The target is an archaeal nucleotidyltransferase domain-containing protein.

Target sequence: MSKRKTSTISIKQMLEEIKTRLVSTFDPKKIILFGSYAWGDPREASDLDLYIIMKSADPPHRRTVKVVDILWDLLEEQDMDILVVTPEELETQLHKGDPFVKEIIERGEILYERDNE

Starting nanobody (VHH), numbered sequentially along the chain: EVQLVESGGGQVETGGSLRLSCQASGSVSSIEVMAWFRQRPGKEREFVATIFISSGSTTYGSSVKGRFTISRDNAKSTVYLQMNSLKPEDTAVYYCYAYLGIGFSWGQGTQVTVSS

The predicted pose of the binder on its target:
């Protein structure tokens, strides 16, 4: 019996559910919350902006589709934006000095990080 | 490869408004996020606003929230920055940025000068 998935899940409960599903399905290296929810005031107009670091053989668009597929019911209640990168891509972008990625890494809130990395 | 061309910069008095445009060309389907950054005289380049191309969701820097609005026209591959209630502190070169997943692109920048 689902009790609150359709109406009043708190943001904290939402983030825990997101983390649980992503970890069990994709075994990510790290999940980072960024954007207005992490950098600003997490009140009314906030979207959840997620930066997911995981191994993948897919091109970026397909990774996002796969993530959306397991979160679609939560997306009906909470707007989210999802970026998925591989560890190698992240290293490359940081080496190139991508300022958007730098903001995510330096000012984002780590939601999950795998221990052995 | 993605090219970004900004336009709409210029001079305006304090309290005035300007609208910047950034048109993307090339492999535009790869763009996931577009953003505006700015570089004020003597300062490092700083974040102004972002928009996710697919969802339209936006994020703003604290110094511009409530005064600036980023928006998109996906059919024209263009994003805009509506700047209202401009202050002398907003004087800067404004740069368009595109996040491509595995890379990124900058525009050449457009000057905004707000006179007192």
């Amino acid at each position: 019996m689902s009790k609150r998935k359709t109406s009043t899940i708190s943001i904290k409960q939402m983030l825990e559910e997101i983390k649980t599903r992503l970890v069990s399905t994709f075994d990510p290296k790290k999940i980072i919350l960024f954007g207005s929810y992490a950098w600003g005031d997490p009140r009314e107009a906030s979207d959840l902006d997620l930066y997911i670091i995981m191994k993948s053989a897919d091109p970026p668009h397909r990774r996002t589709v796969k993530v959306v597929d397991i979160l679609w019911d939560l997306l009906e209640e909470q707007d989210m934006d999802i970026l998925v990168v591989t560890p190698e891509e992240l290293e490359t972008q940081l080496h190139k000095g991508d300022p958007f990625v730098k903001e995510i890494i330096e000012r984002g809130e780590i939601l999950y990080e795998r221990d052995n990395e | 490869e993605v090219q970004l061309v900004e336009s709409g910069g210029g001079q305006v008095e304090t309290g005035g408004s300007l609208r910047l445009s950034c048109q993307a060309s090339g492999s535009v389907s790869s763009i996931e996020v577009m953003a505006w950054f700015r570089q004020r005289p003597g300062k490092e380049r700083e974040f102004v606003a972002t928009i996710f191309i697919s969802s339209g969701s936006t994020t703003y820097g604290s110094s511009v929230k409530g005064r600036f609005t980023i928006s998109r026209d996906n059919a024209k591959s263009t994003v805009y920055l509506q700047m209202n209630s401009l202050k002398p502190e907003d004087t800067a070169v404004y740069y368009c940025y595109a996040y491509l997943g595995i890379g990124f692109s900058w525009g050449q920048g457009t000057q905004v000068t707000v006179s007192s």

All structures and effects on binding described here come from computation, not experiment.

## Design 1: F52K+I102A

In the starting nanobody, which is the initial baseline, F52 in CDR2 rests against target F34, D81 and L83, and I102 in CDR3 lies against target E89. For the F52K+I102A variant, predicted affinity relative to the baseline falls sharply. No reliable binding mode emerges. Lysine is probably a poor replacement for a ring that covers nonpolar surface, even with an aspartate nearby, although the shorter side chain at 102 may also contribute.

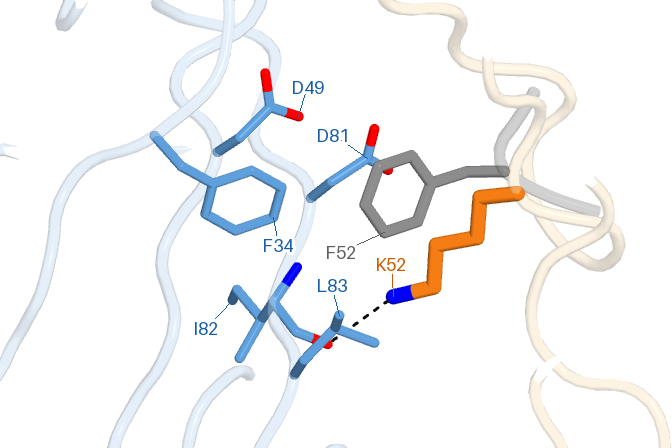
F52K near target F34, D81 and L83, with the old side chain in gray, the new one in orange and target residues in blue. Dashes in these pictures mark polar contacts in a single prediction; only those that persist from model to model count as bonds in the text.

## Design 2: Y99H+F104R

Both substitutions are in CDR3. Binder Y99 sits on a hydrophobic patch formed by target L83, F100 and V101, while binder F104 leans on target K96 and D98. The binder bearing Y99H+F104R is predicted to stick to the target far less well than the baseline. Its position on the target is uncertain. Histidine, being smaller and more polar, may cover the patch poorly, and arginine would bring a positive charge close to target K96.

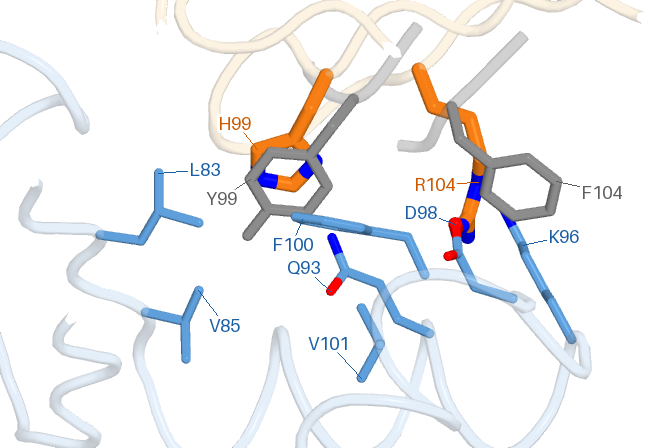
Y99H and F104R with target L83, K96, D98, F100 and V101.

## Design 3: Y99S+G103Y

Binder Y99, the ring over target L83, F100 and V101, becomes serine, and G103 in CDR3, which only grazes target Q93, becomes tyrosine. Modelled binding deteriorates severely, and the complex cannot be predicted with confidence. Serine would leave most of the hydrophobic patch uncovered. That is a plausible explanation, but the effect of G103Y cannot be separated from it.

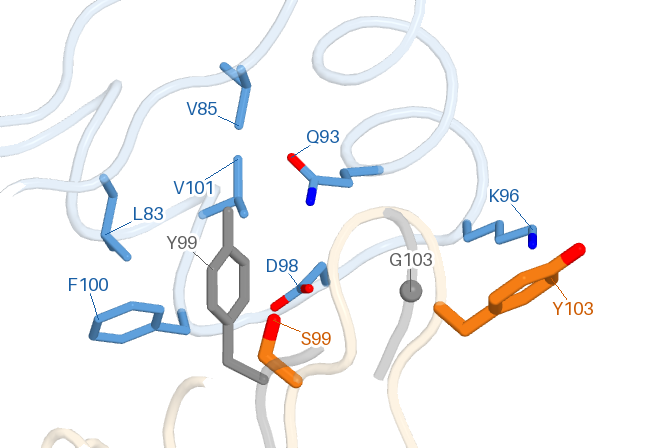
Y99S and G103Y with target L83, Q93, F100 and V101.

## Design 4: I102N+F104P

This design alters the CDR3 residues that contact target E89 (binder I102) and target K96 and D98 (binder F104). In the prediction, it performs like the baseline, which is retained. N102 forms a backbone hydrogen bond with target K96, and P104 stays in contact with target D98. The new bond may offset the lost packing. Neither large hydrophobic side chain appears indispensable.

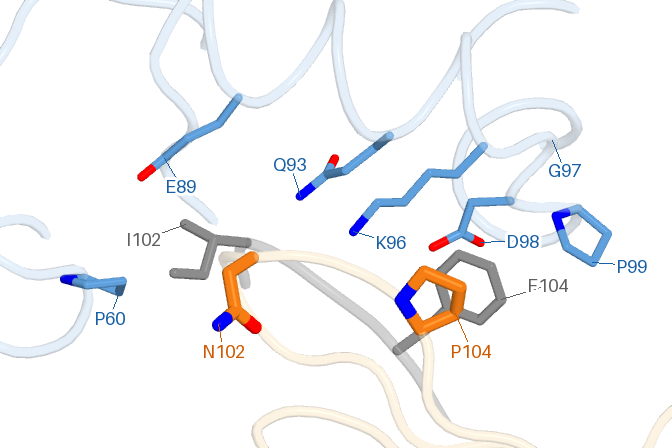
F104P and I102N with target E89, Q93, K96 and D98.

## Design 5: E32T+S55T

Binder E32 in CDR1 lies against target L83, and S55 in CDR2 hydrogen-bonds to target D81. Predicted affinity stays about level, and the baseline is unchanged. T55 keeps the bond to target D81, as its hydroxyl group would allow. The shorter T32 hardly reaches target L83, while binder F104 picks up contacts with target G97 and P99. These small gains and losses may cancel.

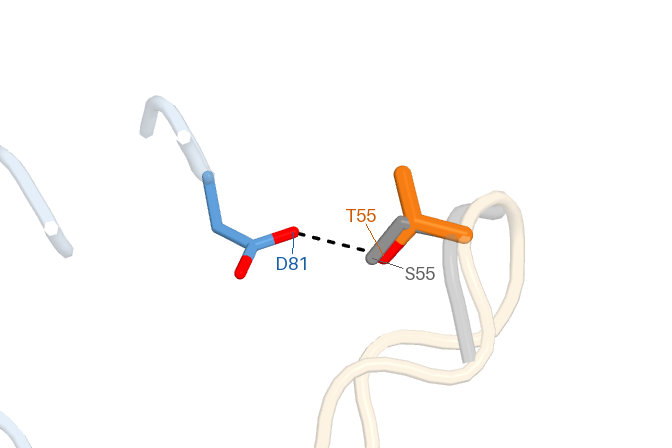
S55T beside target D81.

## Design 6: Y99K+I102G

Lysine replaces binder Y99 on the patch of target L83, F100 and V101, and glycine replaces binder I102 next to target E89. This binder is expected to hold the target less well than the baseline.

K99 forms a salt bridge with target D98 and a hydrogen bond with target Q93, and it still contacts target F100, but the packing with target L83 and V101 is gone. G102 merely brushes target Q93. Elsewhere, binder K65 meets target E44 and binder F104 meets target P99. The new polar interactions probably fail to repay the lost hydrophobic coverage, since burying a charge means stripping away its water.

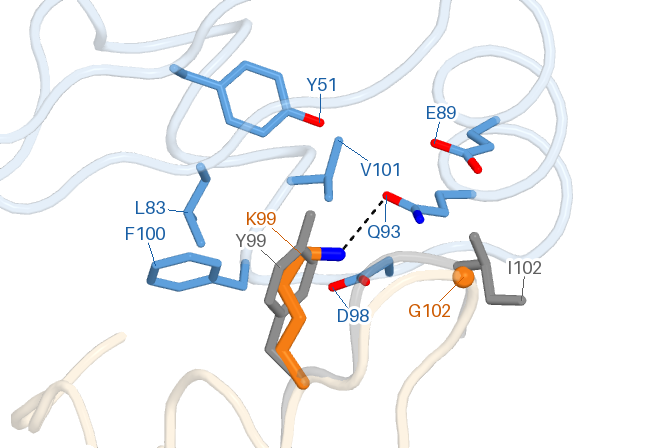
Y99K and I102G with target L83, E89, Q93, D98, F100 and V101.

## Design 7: Y99Q+F104N

Amides replace the rings of binder Y99, which covers target L83, F100 and V101, and binder F104, which adjoins target K96 and D98. Computed binding deteriorates greatly, with no dependable model of the complex. Design 4 tolerates the loss of the ring at 104, whereas every replacement of Y99 so far accompanies a decline. Y99Q is therefore the likelier cause.

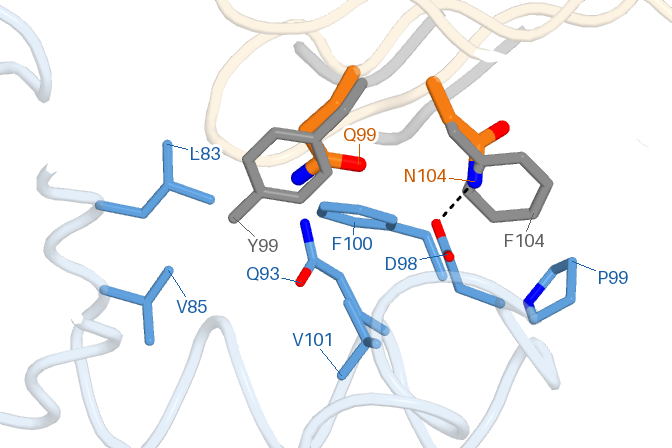
Y99Q and F104N with target L83, D98, F100 and V101.

## Design 8: E32V+F52L

Binder E32 and F52 both touch target L83, and F52 also contacts target F34 and D81. The variant is predicted to underperform the baseline. V32 makes only marginal contact with target L83, and L52 retains target D81 but loses target F34 and L83. Hydrophobicity alone seems insufficient at 52, where leucine lacks the reach and flat face of phenylalanine.

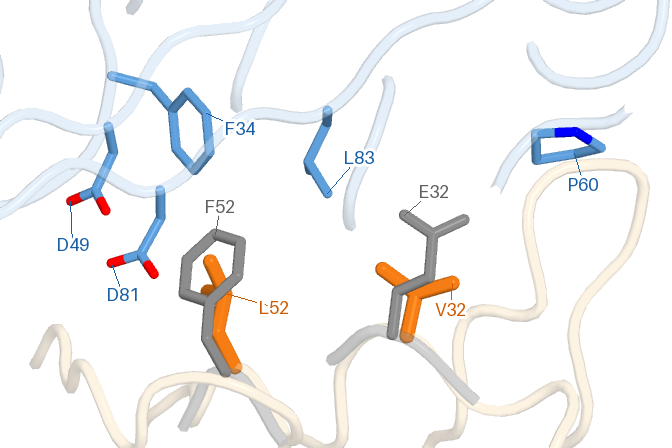
F52L and E32V with target F34, D81 and L83.

## Design 9: F52L+I102N

F52L, at the binder's contact with target F34, D81 and L83, is now paired with I102N, at its contact with target E89. Predicted affinity falls relative to the baseline. L52 again packs only against target D81. N102 skims target Q93 and lacks the bond to target K96 seen in design 4. Both F52L designs decline, while I102N also occurs in a neutral design, which points to the missing ring as the main cost.

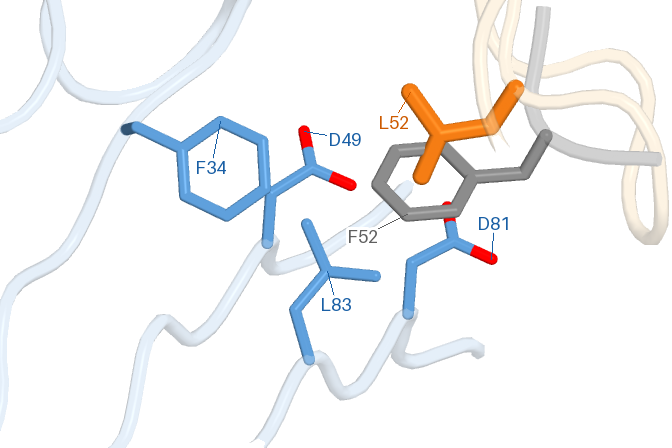
F52L with target F34, D49, D81 and L83.

## Design 10: G101E+I102W

In CDR3, binder G101 hydrogen-bonds through its backbone to target Q93, and I102 rests on target E89. The binder bearing G101E+I102W is modelled to bind about as well as the baseline and is not carried forward. E101 now contacts target P60, and W102 lies against target P59 and P60. This part of the loop appears to have room for larger residues, trading its earlier contacts for others of similar value.

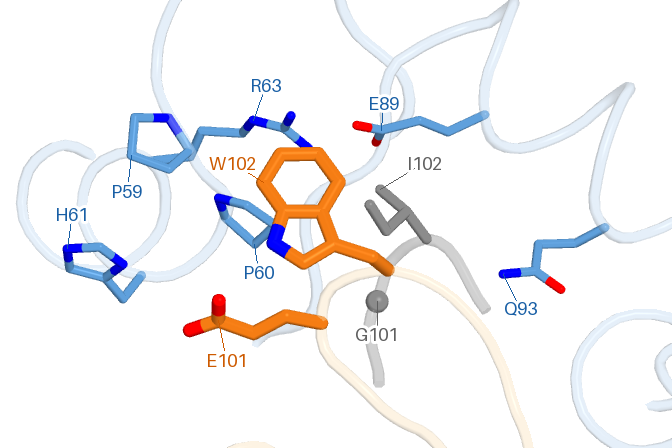
I102W and G101E with target P59, P60, E89 and Q93.

## Design 11: S57G+Y97L

Binder S57 in CDR2 hydrogen-bonds to target D47 and D81. Binder Y97 in CDR3 hydrogen-bonds to target D98 and packs against target D98, P99 and F100. For this variant, predicted binding deteriorates markedly, and the nanobody cannot be placed with any certainty. Each substitution removes a hydroxyl suited to an aspartate partner, and Y97L also removes a ring. Either or both could be responsible.

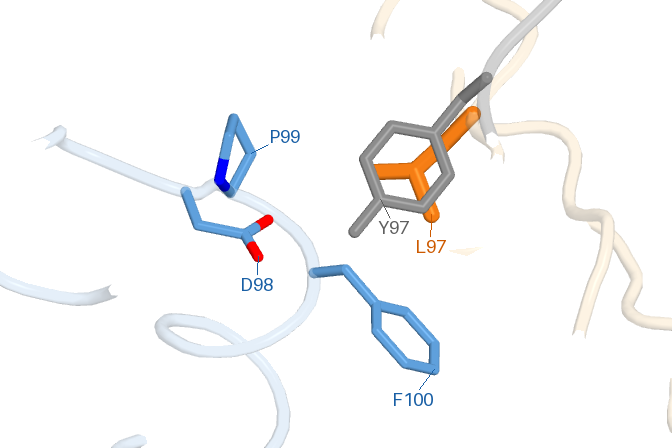
Y97L with target D98, P99 and F100.

## Design 12: F52E+F104E

Glutamate replaces binder F52, which lies on target F34, D81 and L83, and binder F104, which lies on target K96 and D98. The variant underperforms the baseline by a wide margin in the prediction and yields no trustworthy complex. Beyond the loss of both rings, the new carboxylates would sit near target D81 and D98, so charge repulsion is a likely added penalty.

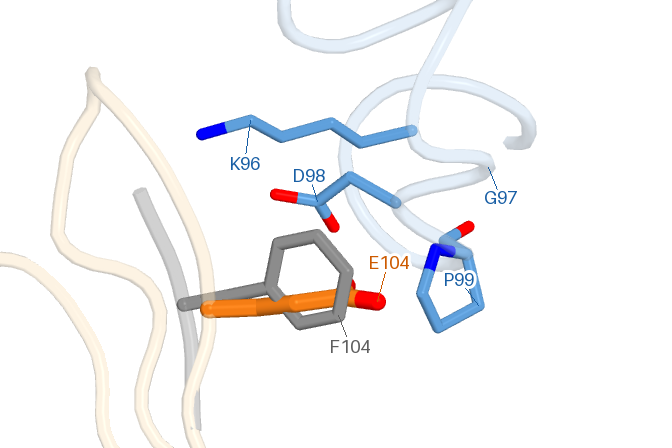
F104E, laid onto the baseline's pose, with target K96, G97, D98 and P99.

## Design 13: Y97R+I102V

Arginine replaces binder Y97, which bonds to target D98 and contacts target P99 and F100, while valine shortens binder I102 beside target E89. Expected affinity falls steeply, and the binding mode is unresolved. Position 102 has accepted more drastic changes, so Y97R is the more probable cause. Arginine could in principle pair with target D98, but it may not reproduce the fit of the tyrosine ring against the neighboring nonpolar residues.

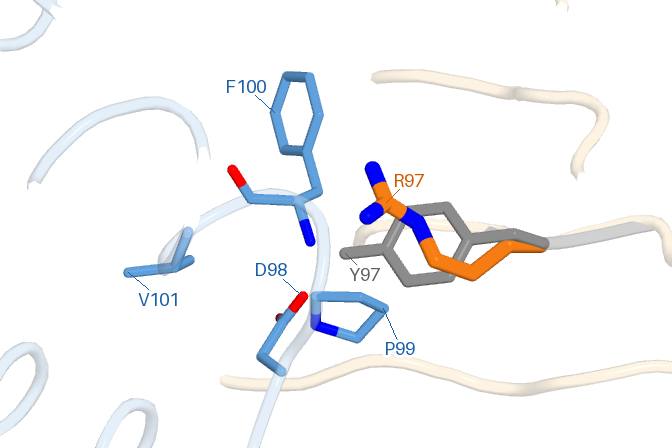
Y97R, laid onto the baseline's pose, with target D98, P99 and F100.

## Design 14: E32Q+I102G

E32Q neutralizes the CDR1 residue that touches target L83, and I102G removes the CDR3 side chain that touches target E89. The resulting binder is predicted to stick better than the baseline and becomes the new baseline.

Q32 keeps the contact with target L83, and G102 lies only loosely near target P60, E89 and Q93. Binder F52 gains contact with target D49, while packing is lost between binder S57 and target D47 and between binder T59 and target G35. These contacts do not clearly explain the gain. A neutral amide may suit the nonpolar target L83 better than a carboxylate, and glycine may let CDR3 settle differently, but neither substitution is tested alone.

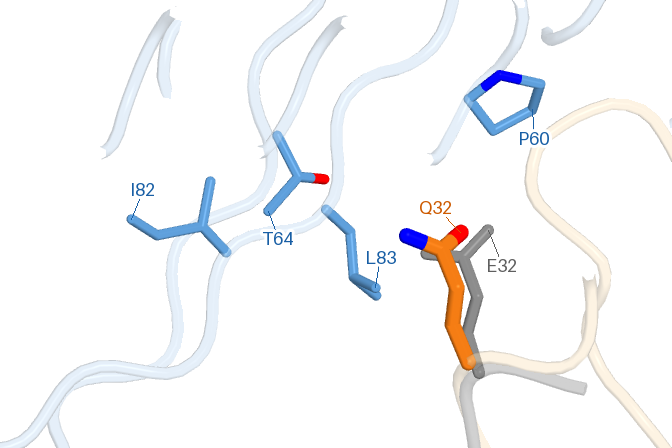
E32Q with target P60, T64 and L83.

## Design 15: L100I+G101V

In the new baseline, binder L100 in CDR3 scarcely touches target P60, and binder G101 has only glancing contact with target P60, V85, E89 and Q93. With L100I+G101V, computed binding improves, and both substitutions are carried forward.

V101 of the binder packs against target P60 and E89, and the backbones of binder I100 and G102 hydrogen-bond to target Q93. Packing of binder S57 and T59 against target D47 and G35, respectively, returns. The β-branched residues, which restrict backbone movement, may hold the loop in a shape that engages target Q93 while valine fills space that glycine leaves open.

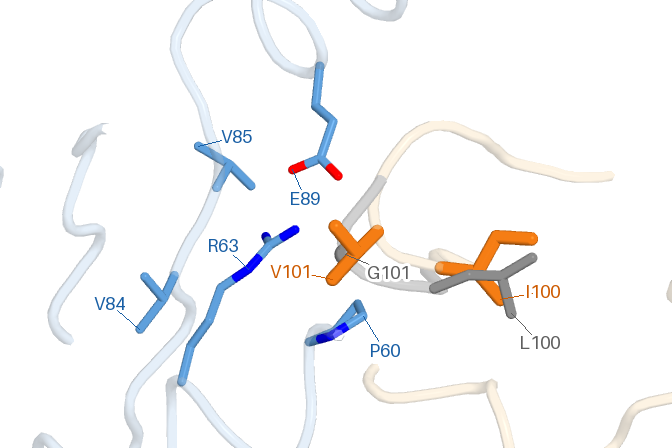
G101V and L100I with target P60, V85 and E89.

## Design 16: V101P+G103Y

Binder V101 contacts target P60 and E89, and binder G103 now forms a backbone hydrogen bond with target Q93. The V101P+G103Y variant is predicted to outperform the baseline and replaces it.

P101 keeps the contact with target P60 but not with E89, Y103 preserves the backbone bond, and binder V33 regains packing against target L83. With so little change in contacts, the benefit may come from a stiffer loop, as proline is more constrained than valine and tyrosine more than glycine. The presence of G103Y here also suggests that Y99S drives the decline in design 3.

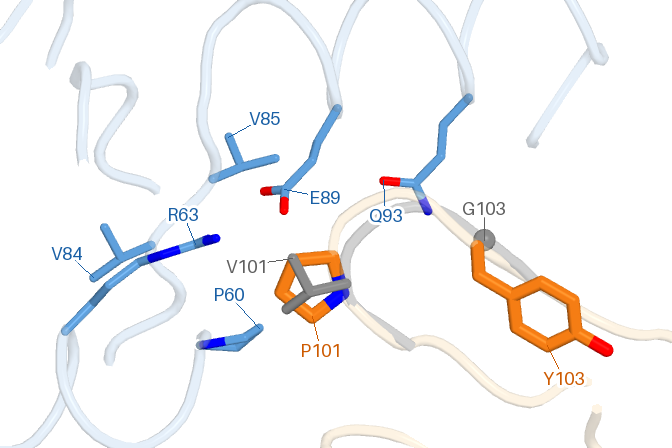
V101P and G103Y with target P60, E89 and Q93.

## Design 17: Y97L+G102Q

Binder Y97 bonds to target D98 and lies against target F100, and the backbone of binder G102 bonds to target Q93. Predicted affinity falls far below the baseline, and no credible arrangement of the complex is found. Every design that replaces Y97 behaves this way, which suggests that its ring and hydroxyl are hard to substitute. Glutamine at 102 could additionally disturb the remodelled loop.

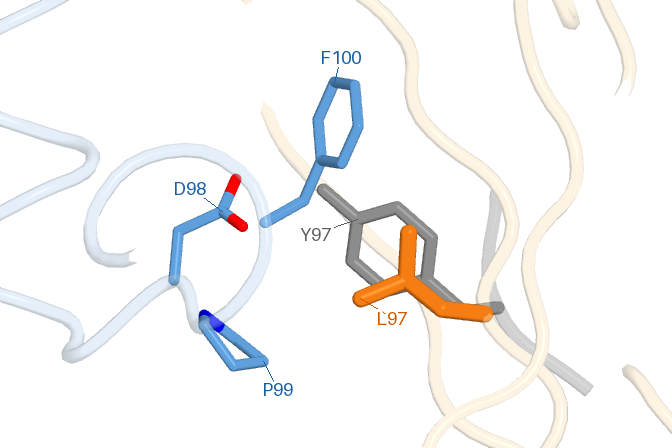
Y97L with target D98, P99 and F100.

## Design 18: S57G+P101T

Binder S57 hydrogen-bonds to target D47 and D81, and binder P101 rests against target P60. The binder bearing S57G+P101T is expected to bind less well than the baseline. T101 still contacts target P60, but G57 loses its hydrogen bonds and is left at the fringe of the aspartates. The missing hydroxyl is the most evident cost, although losing proline's rigidity may add to it.

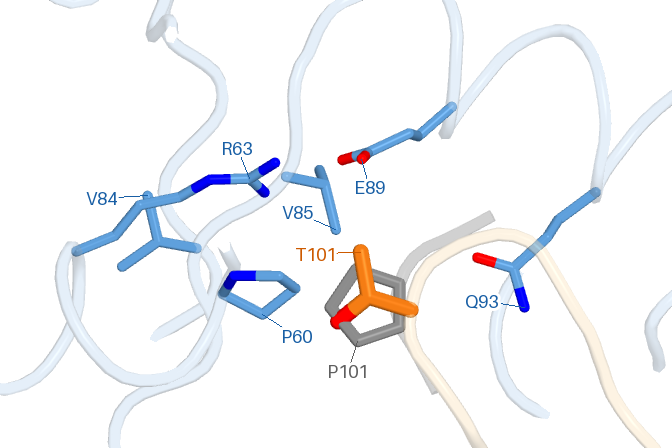
P101T with target P60, V85, E89 and Q93.

## Design 19: V33T+Y99I

Binder V33 in CDR1 contacts target L83 and F100, and binder Y99 contacts target L83, Q93, F100 and V101. Modelled binding deteriorates sharply, leaving the geometry of the complex in doubt. Threonine introduces a hydroxyl at a nonpolar site, and isoleucine probably cannot span the surface that tyrosine covers. Their separate effects are unknown.

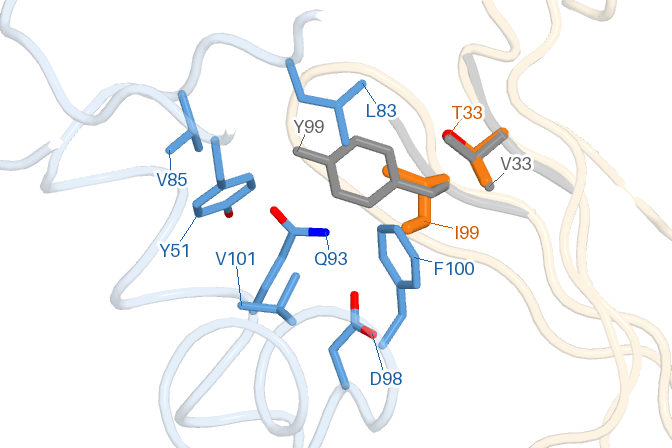
Y99I and V33T, laid onto the baseline's pose, with target L83, Q93, F100 and V101.

## The best design and the target's preferences

Design 16 is the best overall. It differs from the starting nanobody by E32Q+L100I+G101P+I102G+G103Y, is predicted to bind far better, and has a confidently modelled interface.

Final sequence: EVQLVESGGGQVETGGSLRLSCQASGSVSSIQVMAWFRQRPGKEREFVATIFISSGSTTYGSSVKGRFTISRDNAKSTVYLQMNSLKPEDTAVYYCYAYIPGYFSWGQGTQVTVSS

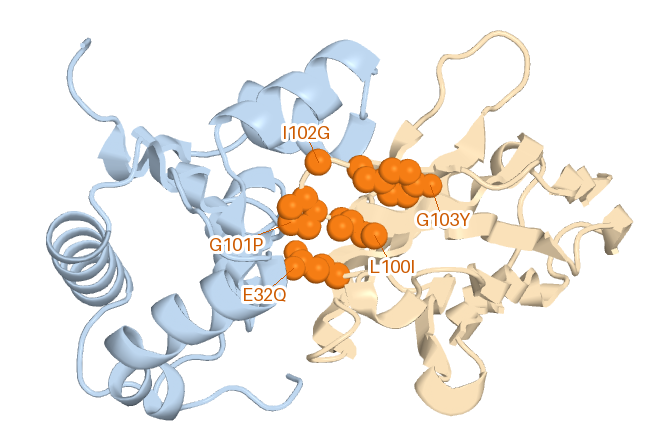
The whole final complex, with the target in pale blue, the binder in pale orange and side chains that differ from the start as orange spheres.

The predictions favor aromatic side chains at binder positions 52, 97 and 99. F52 covers target F34 and L83 and the adjacent D49 and D81. Y97 combines a hydrogen bond to target D98 with packing against F100, and Y99 spans target L83, F100 and V101. Binder V33, F37, T50 and W106 complete the packing around target L83, P99 and F100. Small hydroxyl-bearing residues suit the acidic edge at target D47 and D81, with serine at binder position 57 and serine or threonine at 55.

The predicted gains come from neutral glutamine at binder position 32 together with a reshaped CDR3 at positions 100 to 103. There, P101 rests on target P60, while I100, G102 and Y103 present their backbone to target Q93, so loop shape seems to matter more than bulk. Binder F104 adds packing against target Q93, K96 and D98, although proline is tolerated there in one pairing.

Although substitutions are only tested in pairs, the predictions consistently disfavor replacing binder F52, Y97 or Y99, whether with aliphatic residues or with charges that appear to complement a nearby target aspartate. They also argue against removing the hydroxyl at binder position 57 or placing acidic side chains next to target D81 and D98.